# Reading a minibinder interface one mutant at a time

The target is a bacterial STAS/SEC14 domain-containing protein.

Target sequence: MTLPADIEFHEDIHLFIYRPSGLMDQASVSRAVSVLADHEAKLKEPFNRFSDTSAIDRVELNYQYVIQVSLYRVLTYADRPPVKSAILTTDSTIGHYFQLHAIITEDSPINVRIFRERQDAAKWLGVPLERLVENSSRATDETGNQTKKDLLLRSDETST

Starting binder sequence: NNAERLERTMYRIMKASHIFGFSAEQVAEFVQIVVKEYPEYGDLSKEEVEKKGEEFLKEWNKRN

Modelled complex:
């Protein structure tokens, strides 16, 4: 099955990664949630989620939609094994939608936490930081393992 | 059970509404989302969910 370009699934660390860019709206979120739900239905083992929202330029969401999609996740995942959903955000507008999502999902098996730093999300998820870094050079060599050069392609963290 | 899950869902709506400072009109809209969607996933009737929604709105308005 071919995943959308903004979604990766890393079976070896049981991690679903979503990296939206540009516009985040109801259609894009619903598409990602649909792919997530499909993986939940097909895979036997539970898996964690990492949403990297650092490349989003604009958000066209509303509170009604965030509540509706959060209810969908709570109700459809209600009796399943606990999982972690880490959300990386650097924008207060995006962050406050994810805050609402976290509150609505609070007593569900989906544990949502919002992070400002990728390394903090990696620590909480229990995965190596390099597994959370966007890997454009890895896209050119899918047969190889992920190299430390992927971090260098994103090494402009010193520019923040 | 589903009745307990509905009560916890309404509590989460109330908690979020307090934190975000939603108006009474917005809170009513959010409760209506629950009333509309919840029966599709549980075994509670629409009438049961509507009654619980009314109870939660009354409690919200009393506290705020």
């Amino acid at each position: 099955m071919t995943l959308p370009a903004d979604i990766e699934f890393h079976e070896d660390i049981h991690l679903f990664i979503y990296r939206p860019s540009g516009l985040m709206d109801q259609a894009s979120v619903s598409r990602a949630v649909s792919v997530l739900a499909d993986h939940e239905a097909k895979l036997k083992e539970p898996f964690n989620r990492f949403s990297d929202t650092s490349a989003i330029d604009r958000v066209e969401l509303n509170y009604q939609y965030v509540i509706q999609v959060s209810l969908y996740r709570v109700l459809t995942y209600a009796d399943r094994p606990p999982v972690k959903s880490a959300i990386l955000t650097t924008d207060s507008t995006i962050g406050h939608y994810f805050q609402l999502h976290a509150i609505i999902t609070e007593d569900s098996p989906i544990n949502v936490r919002i992070f400002r730093e990728r390394q903090d999300a990696a620590k909480w998820l229990g995965v190596p930081l390099e597994r959370l870094v966007e890997n454009s050079s890895r896209a050119t060599d899918e047969t190889g393992n992920q190299t430390k050069k992927d971090l260098l392609l994103r090494s402009d963290e010193t520019s923040t | 059970n589903n009745a307990e899950r509905l009560e916890r869902t309404m509590y989460r709506i109330m908690k979020a509404s307090h934190i975000f400072g939603f108006s009474a009109e917005q809170v009513a809209e959010f409760v209506q989302i629950v009333v509309k969607e919840y029966p599709e996933y549980g075994d509670l009737s629409k009438e049961e969910v509507e009654k619980k929604g009314e109870e939660f709105l009354k409690e919200w308005n009393k506290r705020n």

All structures here are computed rather than measured, so read every effect on binding as a prediction.

## 1. K15R/E29L/V34L

The parent sequence, meaning the best design so far, is initially the starting binder. What happens when it takes K15R in helix 1 and E29L/V34L in helix 2?

Result: A large predicted loss. Binder R15 keeps the salt bridge to target E106 but gives up lysine's packing against target I103. Binder L29 cannot make glutamate's hydrogen bond to target Q64, while L34 still meets target L71. Either lost contact may matter, and new packing between binder F22 and target L100 does not compensate.

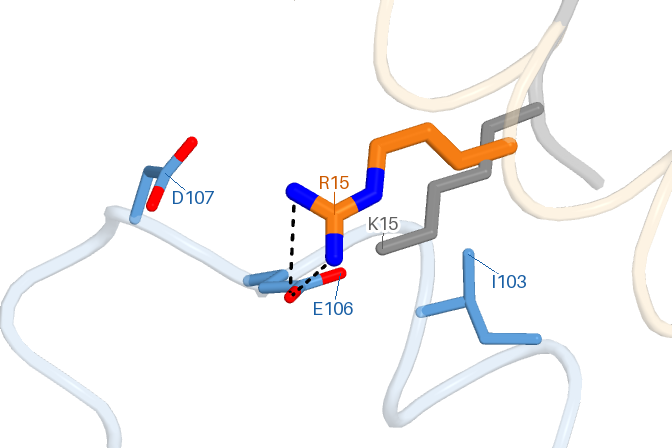
K15R near target I103, E106 and D107, with the old side chain gray, the new one orange and target residues blue. Only one of the repeated predictions is pictured each time, with dashes for its possible hydrogen bonds; the text counts only contacts that most of the models share.

## 2. R5W/F30W

How does the binder fare with a tryptophan in each helix?

Result: R5W/F30W is predicted to be severely damaging. In the parent sequence, R5 forms a salt bridge with target D79, and F30 rests against target Y63, Q64 and I67. The mutant cannot be placed reliably on the target, so lost charge and crowding are only possible explanations.

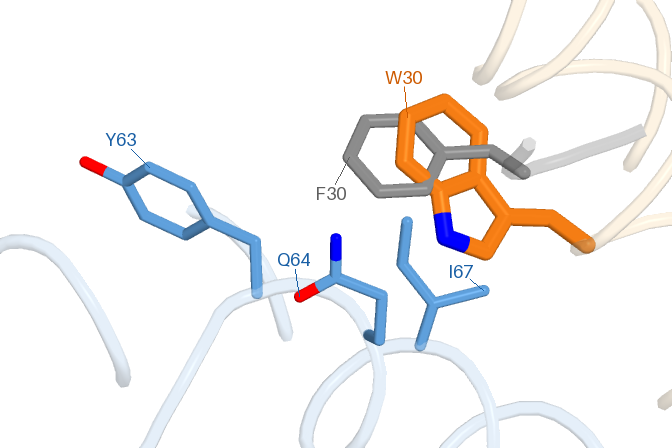
F30W overlaid on the parent pose, with target Y63, Q64 and I67.

## 3. T9Q/E40L

What comes of a longer polar side chain in helix 1 and a leucine replacing an acid in helix 2?

Result: T9Q/E40L is predicted to be beneficial and becomes the parent sequence. Binder T9 only grazes target L71, whereas Q9 packs against it and hydrogen-bonds to the backbone of target I104. Binder R12 gains a hydrogen bond to the target backbone at E106, and binder E37 and Y38 settle against L71. Position 40 makes no lasting contact in either form, which suggests, without proving, that glutamine's reach is responsible.

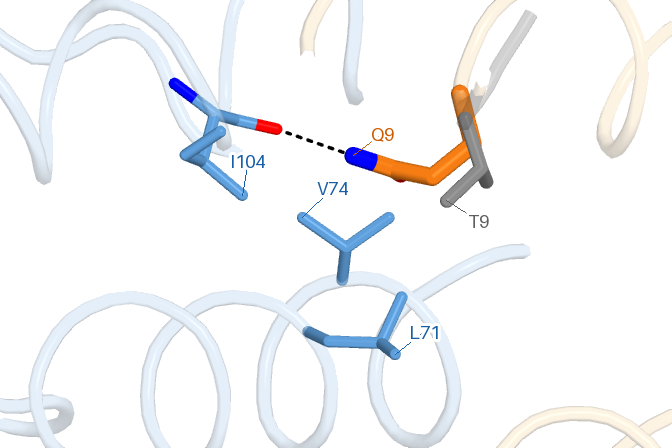
T9Q with target L71, V74 and I104.

## 4. Q9L/I19V/F20M

Suppose helix 1 trades an amide for leucine, isoleucine for valine and a ring for methionine: what follows?

Result: The mutant is predicted to be strongly deleterious. Binder L9 keeps target L71 but loses the backbone hydrogen bond. V19 packs against target I103, while M20 holds target H96, Q99 and L100 but releases Y63. In helix 2, Y38 and Y41 also shed contacts, so the cost may be spread across the interface.

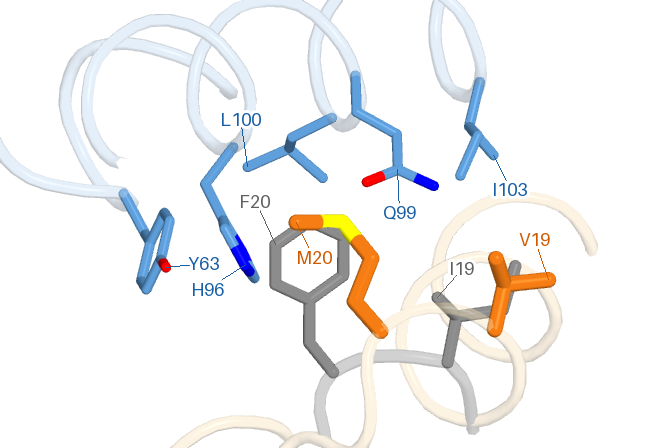
F20M and I19V with target Y63, H96, Q99, L100 and I103.

## 5. R12K/A16T/F20M

What if F20M comes instead with a different cation at position 12 and a branched residue at 16?

Result: The predicted loss is large. Binder K12 preserves arginine's contacts with target I104 and E106, and T16 packs against target L100, which alanine only brushes. However, M20 loses target Q99 and L100, and binder Q9 loses its hydrogen bond. Flexible methionine seems to cover this patch less fully than phenylalanine, though its share of the loss is unknown.

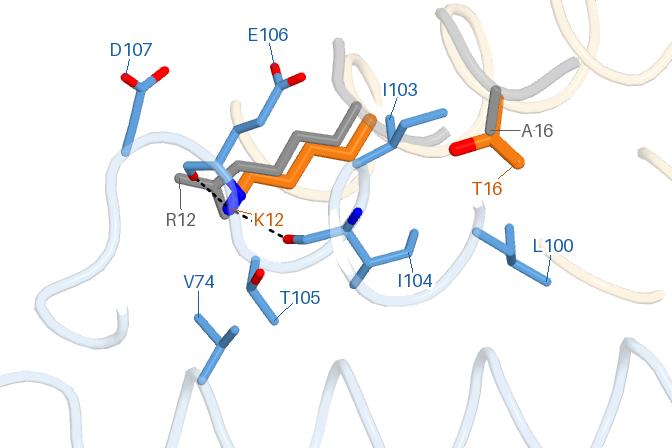
R12K and A16T with target residues including L100, I104 and E106.

## 6. N2E/Q9E

How does helix 1 respond to two added acids?

Result: N2E/Q9E is predicted to be neutral, and the parent sequence stays. Binder position 2 has no stable partner before or after. E9 still packs against target L71 but lacks the amide that donates a hydrogen bond to target I104. That bond therefore looks dispensable here, perhaps offset by binder I13 and I19 packing against target I67 and I103, respectively.

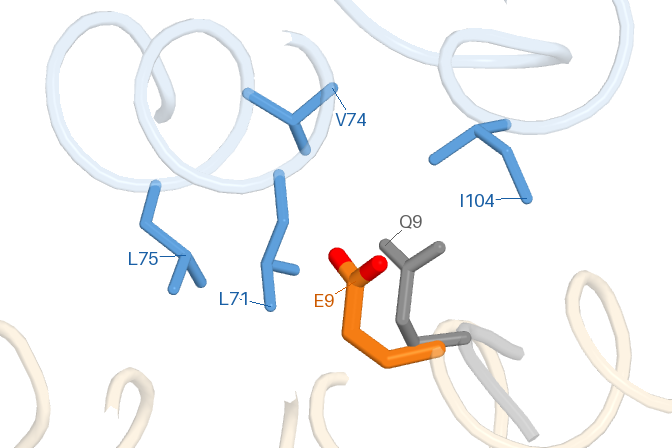
Q9E with target L71, V74, L75 and I104.

## 7. R12E/K15M/A16K

What does rearranging the charges along helix 1 do?

Result: These changes are predicted to be highly damaging. Binder E12 puts a negative charge beside target E106, where arginine bonded to the backbone, and M15 loses lysine's salt bridge to the same residue. K16 forms a replacement bridge, but the binder shifts and its R5 separates from target D79. Charge repulsion plausibly contributes.

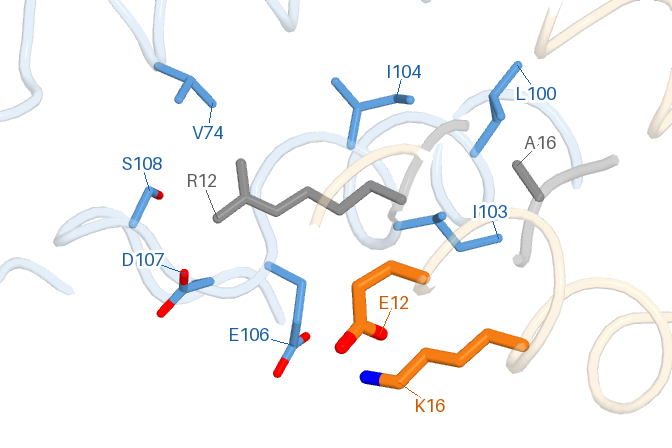
R12E and A16K with target residues including I103, E106 and D107.

## 8. I13V/F20W

What happens when helix 1 gets a smaller side chain at position 13 and a larger ring at 20?

Result: The pair is predicted to be tolerated, with no clear gain, and is not kept. Binder W20 retains all of phenylalanine's partners and adds target I103. V13 meets target L71, while Q9 moves its hydrogen bond to that residue's backbone. Binder R12 and K15 lose some packing, which may cancel the additions.

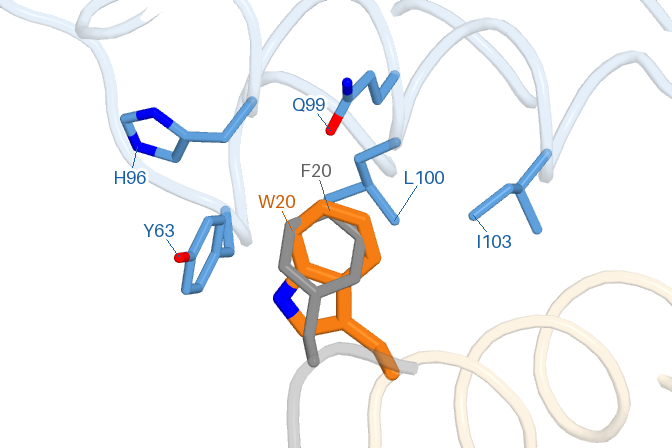
F20W with target Y63, H96, Q99, L100 and I103.

## 9. R12K/Y41N

How does lysine at position 12 combine with a small amide in place of a helix 2 tyrosine?

Result: A large loss is predicted, and no dependable bound arrangement emerges. In the parent sequence, R12 contacts target I104 and E106, while Y41 lies across target Y72, L75 and T76. Asparagine is probably too small and polar to cover that surface, although R12K may also contribute.

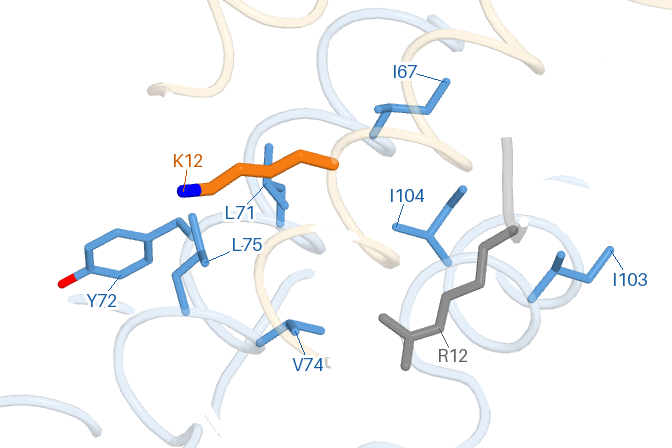
R12K overlaid on the parent pose, with target residues including L71, V74 and I104.

## 10. R12W/F22M/Y38F

What is the effect of tryptophan in helix 1, methionine in the loop and one less hydroxyl in helix 2?

Result: This mutant is predicted to be strongly deleterious. The changes affect binder R12's hydrogen bond to target E106, F22's packing against target Y63, and Y38's against target L71 and L75. Its position on the target is too uncertain for contacts to identify the cause.

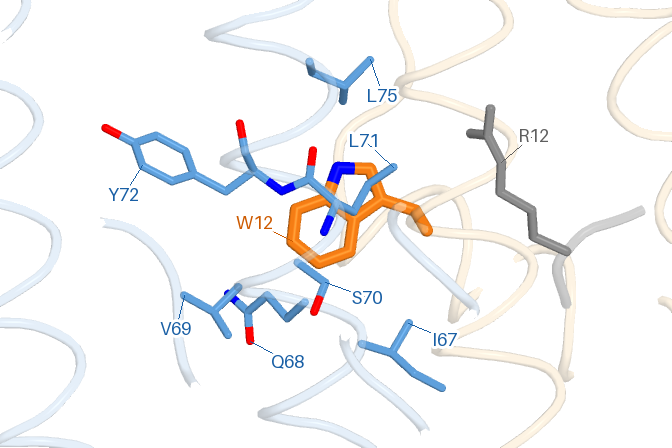
R12W overlaid on the parent pose, with target residues including I67, L71 and L75.

## 11. Q9F/K15I/F22L

What if two polar residues in helix 1 turn hydrophobic while the loop ring becomes leucine?

Result: The prediction is a large loss, with no trustworthy placement of the binder. F9 cannot supply glutamine's hydrogen bond to target I104, I15 cannot pair with the charge of target E106, and L22 offers target Y63 no ring. Added hydrophobic surface apparently does not make up for what is removed.

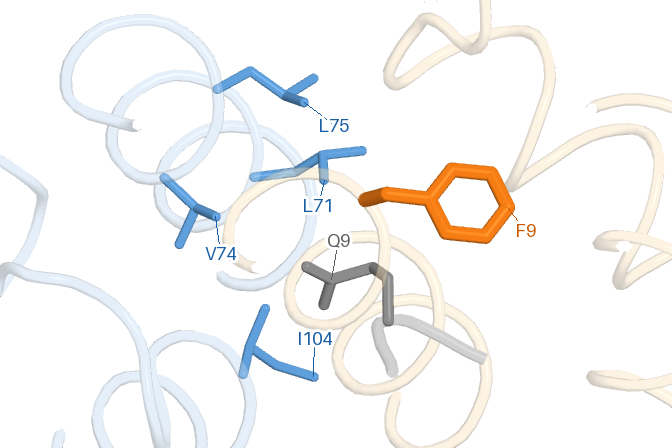
Q9F overlaid on the parent pose, with target L71, V74, L75 and I104.

## 12. F20W/F22Y/Y38E

How does F20W fare alongside a loop tyrosine and an acid in helix 2?

Result: The combination is predicted to be very damaging, and its binding geometry is uncertain. Because F20W is tolerated in mutant 8, suspicion falls on its companions. Y38E puts a charge where the binder's ring meets hydrophobic target L71 and L75, and F22Y adds a hydroxyl near target Y63.

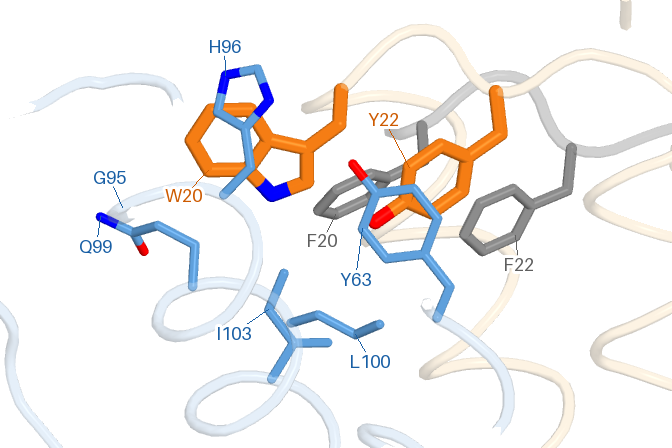
F20W and F22Y with target residues including Y63, H96 and L100.

## 13. K15E/F20W

And if F20W is paired with a charge reversal at position 15?

Result: A large predicted loss follows. Binder K15 forms a salt bridge with target E106, which glutamate would be expected to repel. Given mutant 8, K15E is the likelier cause, but there is no reliable model of the complex to confirm it.

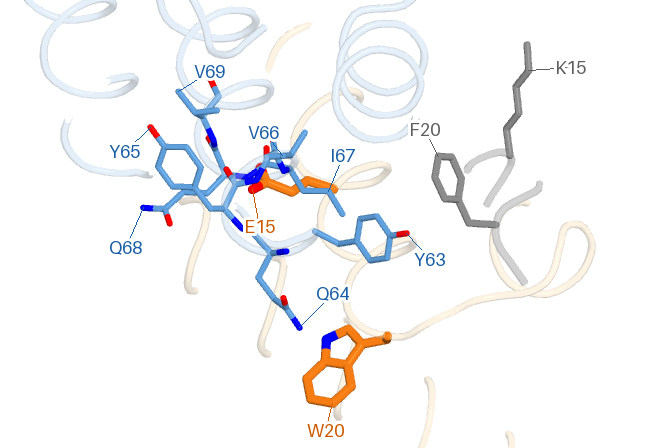
F20W and K15E overlaid on the parent pose, with target residues including Y63, Q64 and I67.

## 14. I19L/E29L/Y41T

What do leucines at positions 19 and 29 do together with threonine at 41?

Result: They are predicted to be severely deleterious, leaving the binder without a well-defined placement. In the parent sequence, I19 only skims target I103, E29 hydrogen-bonds to target Q64, and Y41 covers target Y72, L75 and T76. Losing the bond echoes mutant 1 and losing the ring echoes mutant 9, so either could contribute.

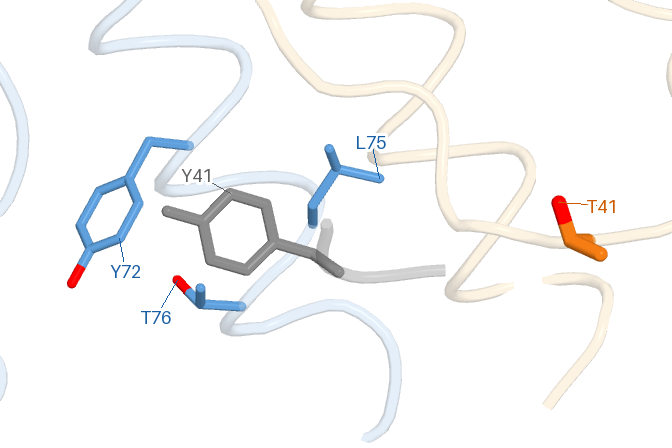
Y41T overlaid on the parent pose, with target Y72, L75 and T76.

## 15. N2Y/F30Y/E37Q

What happens with a tyrosine near the N terminus, plus an added hydroxyl and an acid-to-amide swap in helix 2?

Result: N2Y/F30Y/E37Q is predicted to be advantageous and becomes the parent sequence. Binder Q37 keeps target L71 and adds a hydrogen bond to the backbone of target Q68, plausibly because an amide can donate where glutamate cannot. Y30 holds target Q64 and I67 but leaves Y63, and position 2 still has no stable partner. Binder E29 loses its bond to Q64, and Y41 leaves target Y72. The new bond may explain the gain, but no change is tested alone.

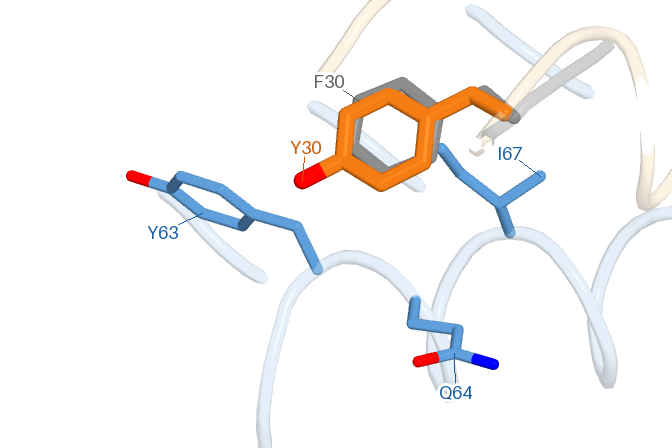
F30Y with target Y63, Q64 and I67.

## 16. R12M/E29D/Y41L

How does this parent sequence take methionine at 12, a shorter acid at 29 and leucine at 41?

Result: A predicted loss. Binder M12 still packs against target I104 but cannot hydrogen-bond to the E106 backbone. L41 only brushes target L75, where tyrosine covers L75 and T76, and D29 loses an already faint contact with target Q64. Positions 12 and 41 seem the likelier sources.

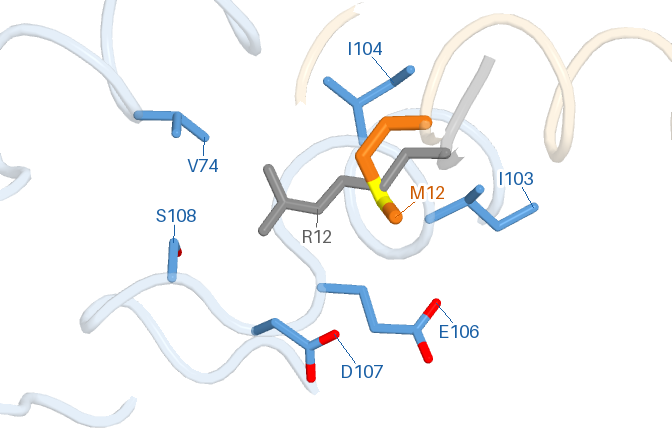
R12M with target residues including I104, E106 and D107.

## 17. F20E/E29S

What follows from an acid at position 20 and a serine at 29?

Result: F20E/E29S is predicted to be deleterious. Binder E20 hydrogen-bonds to target H96 but surrenders the ring's packing against target Y63, H96, Q99 and L100. Position 29 hardly reaches target Q64 in either form, so the lost packing is the more probable cause.

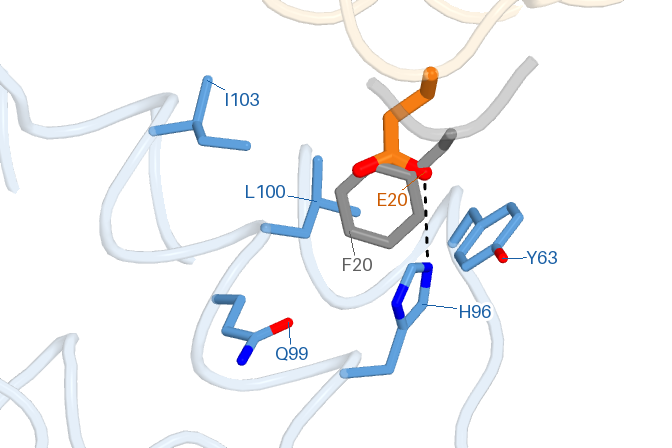
F20E with target Y63, H96, Q99, L100 and I103.

## What this target wants from a binder

The best design by prediction is mutant 15, which carries N2Y/T9Q/F30Y/E37Q/E40L relative to the start and has a confidently modeled interface.

Final binder sequence: NYAERLERQMYRIMKASHIFGFSAEQVAEYVQIVVKQYPLYGDLSKEEVEKKGEEFLKEWNKRN

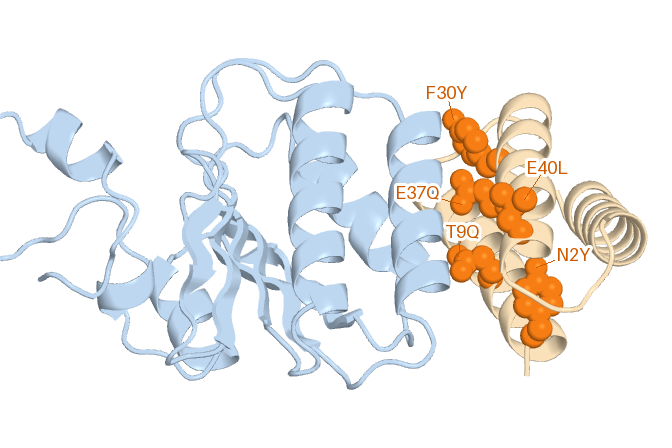
The final complex, with the target pale blue, the binder pale orange and side chains that differ from the start as orange spheres.

The predictions favor aromatic and aliphatic side chains over the target's helices. Binder position 20 suits a ring, phenylalanine or possibly tryptophan, against target Y63, H96, Q99 and L100. Nearby, binder F22 meets Y63 and I19 meets target I103. In helix 2, Y30, I33 and V34 together cover target Q64, I67, Q68 and L71, while Y38 and Y41 extend the interface to target L75 and T76.

Facing the target's acidic loops, the predictions favor positive residues: binder R5 for D79, R12 for the backbone of E106, and K15 for its side chain. Both predicted gains also include a glutamine, at binder position 9 or 37, that packs against target L71 and hydrogen-bonds to the target backbone.

The predictions disfavor acids at binder positions 12, 15, 20 and 38, removing the rings at 20, 22 and 41, and trading the interface cations for hydrophobic residues. Even swaps between lysine and arginine appear only in mutants with large predicted losses. Because every mutant combines changes, each of these preferences remains an inference.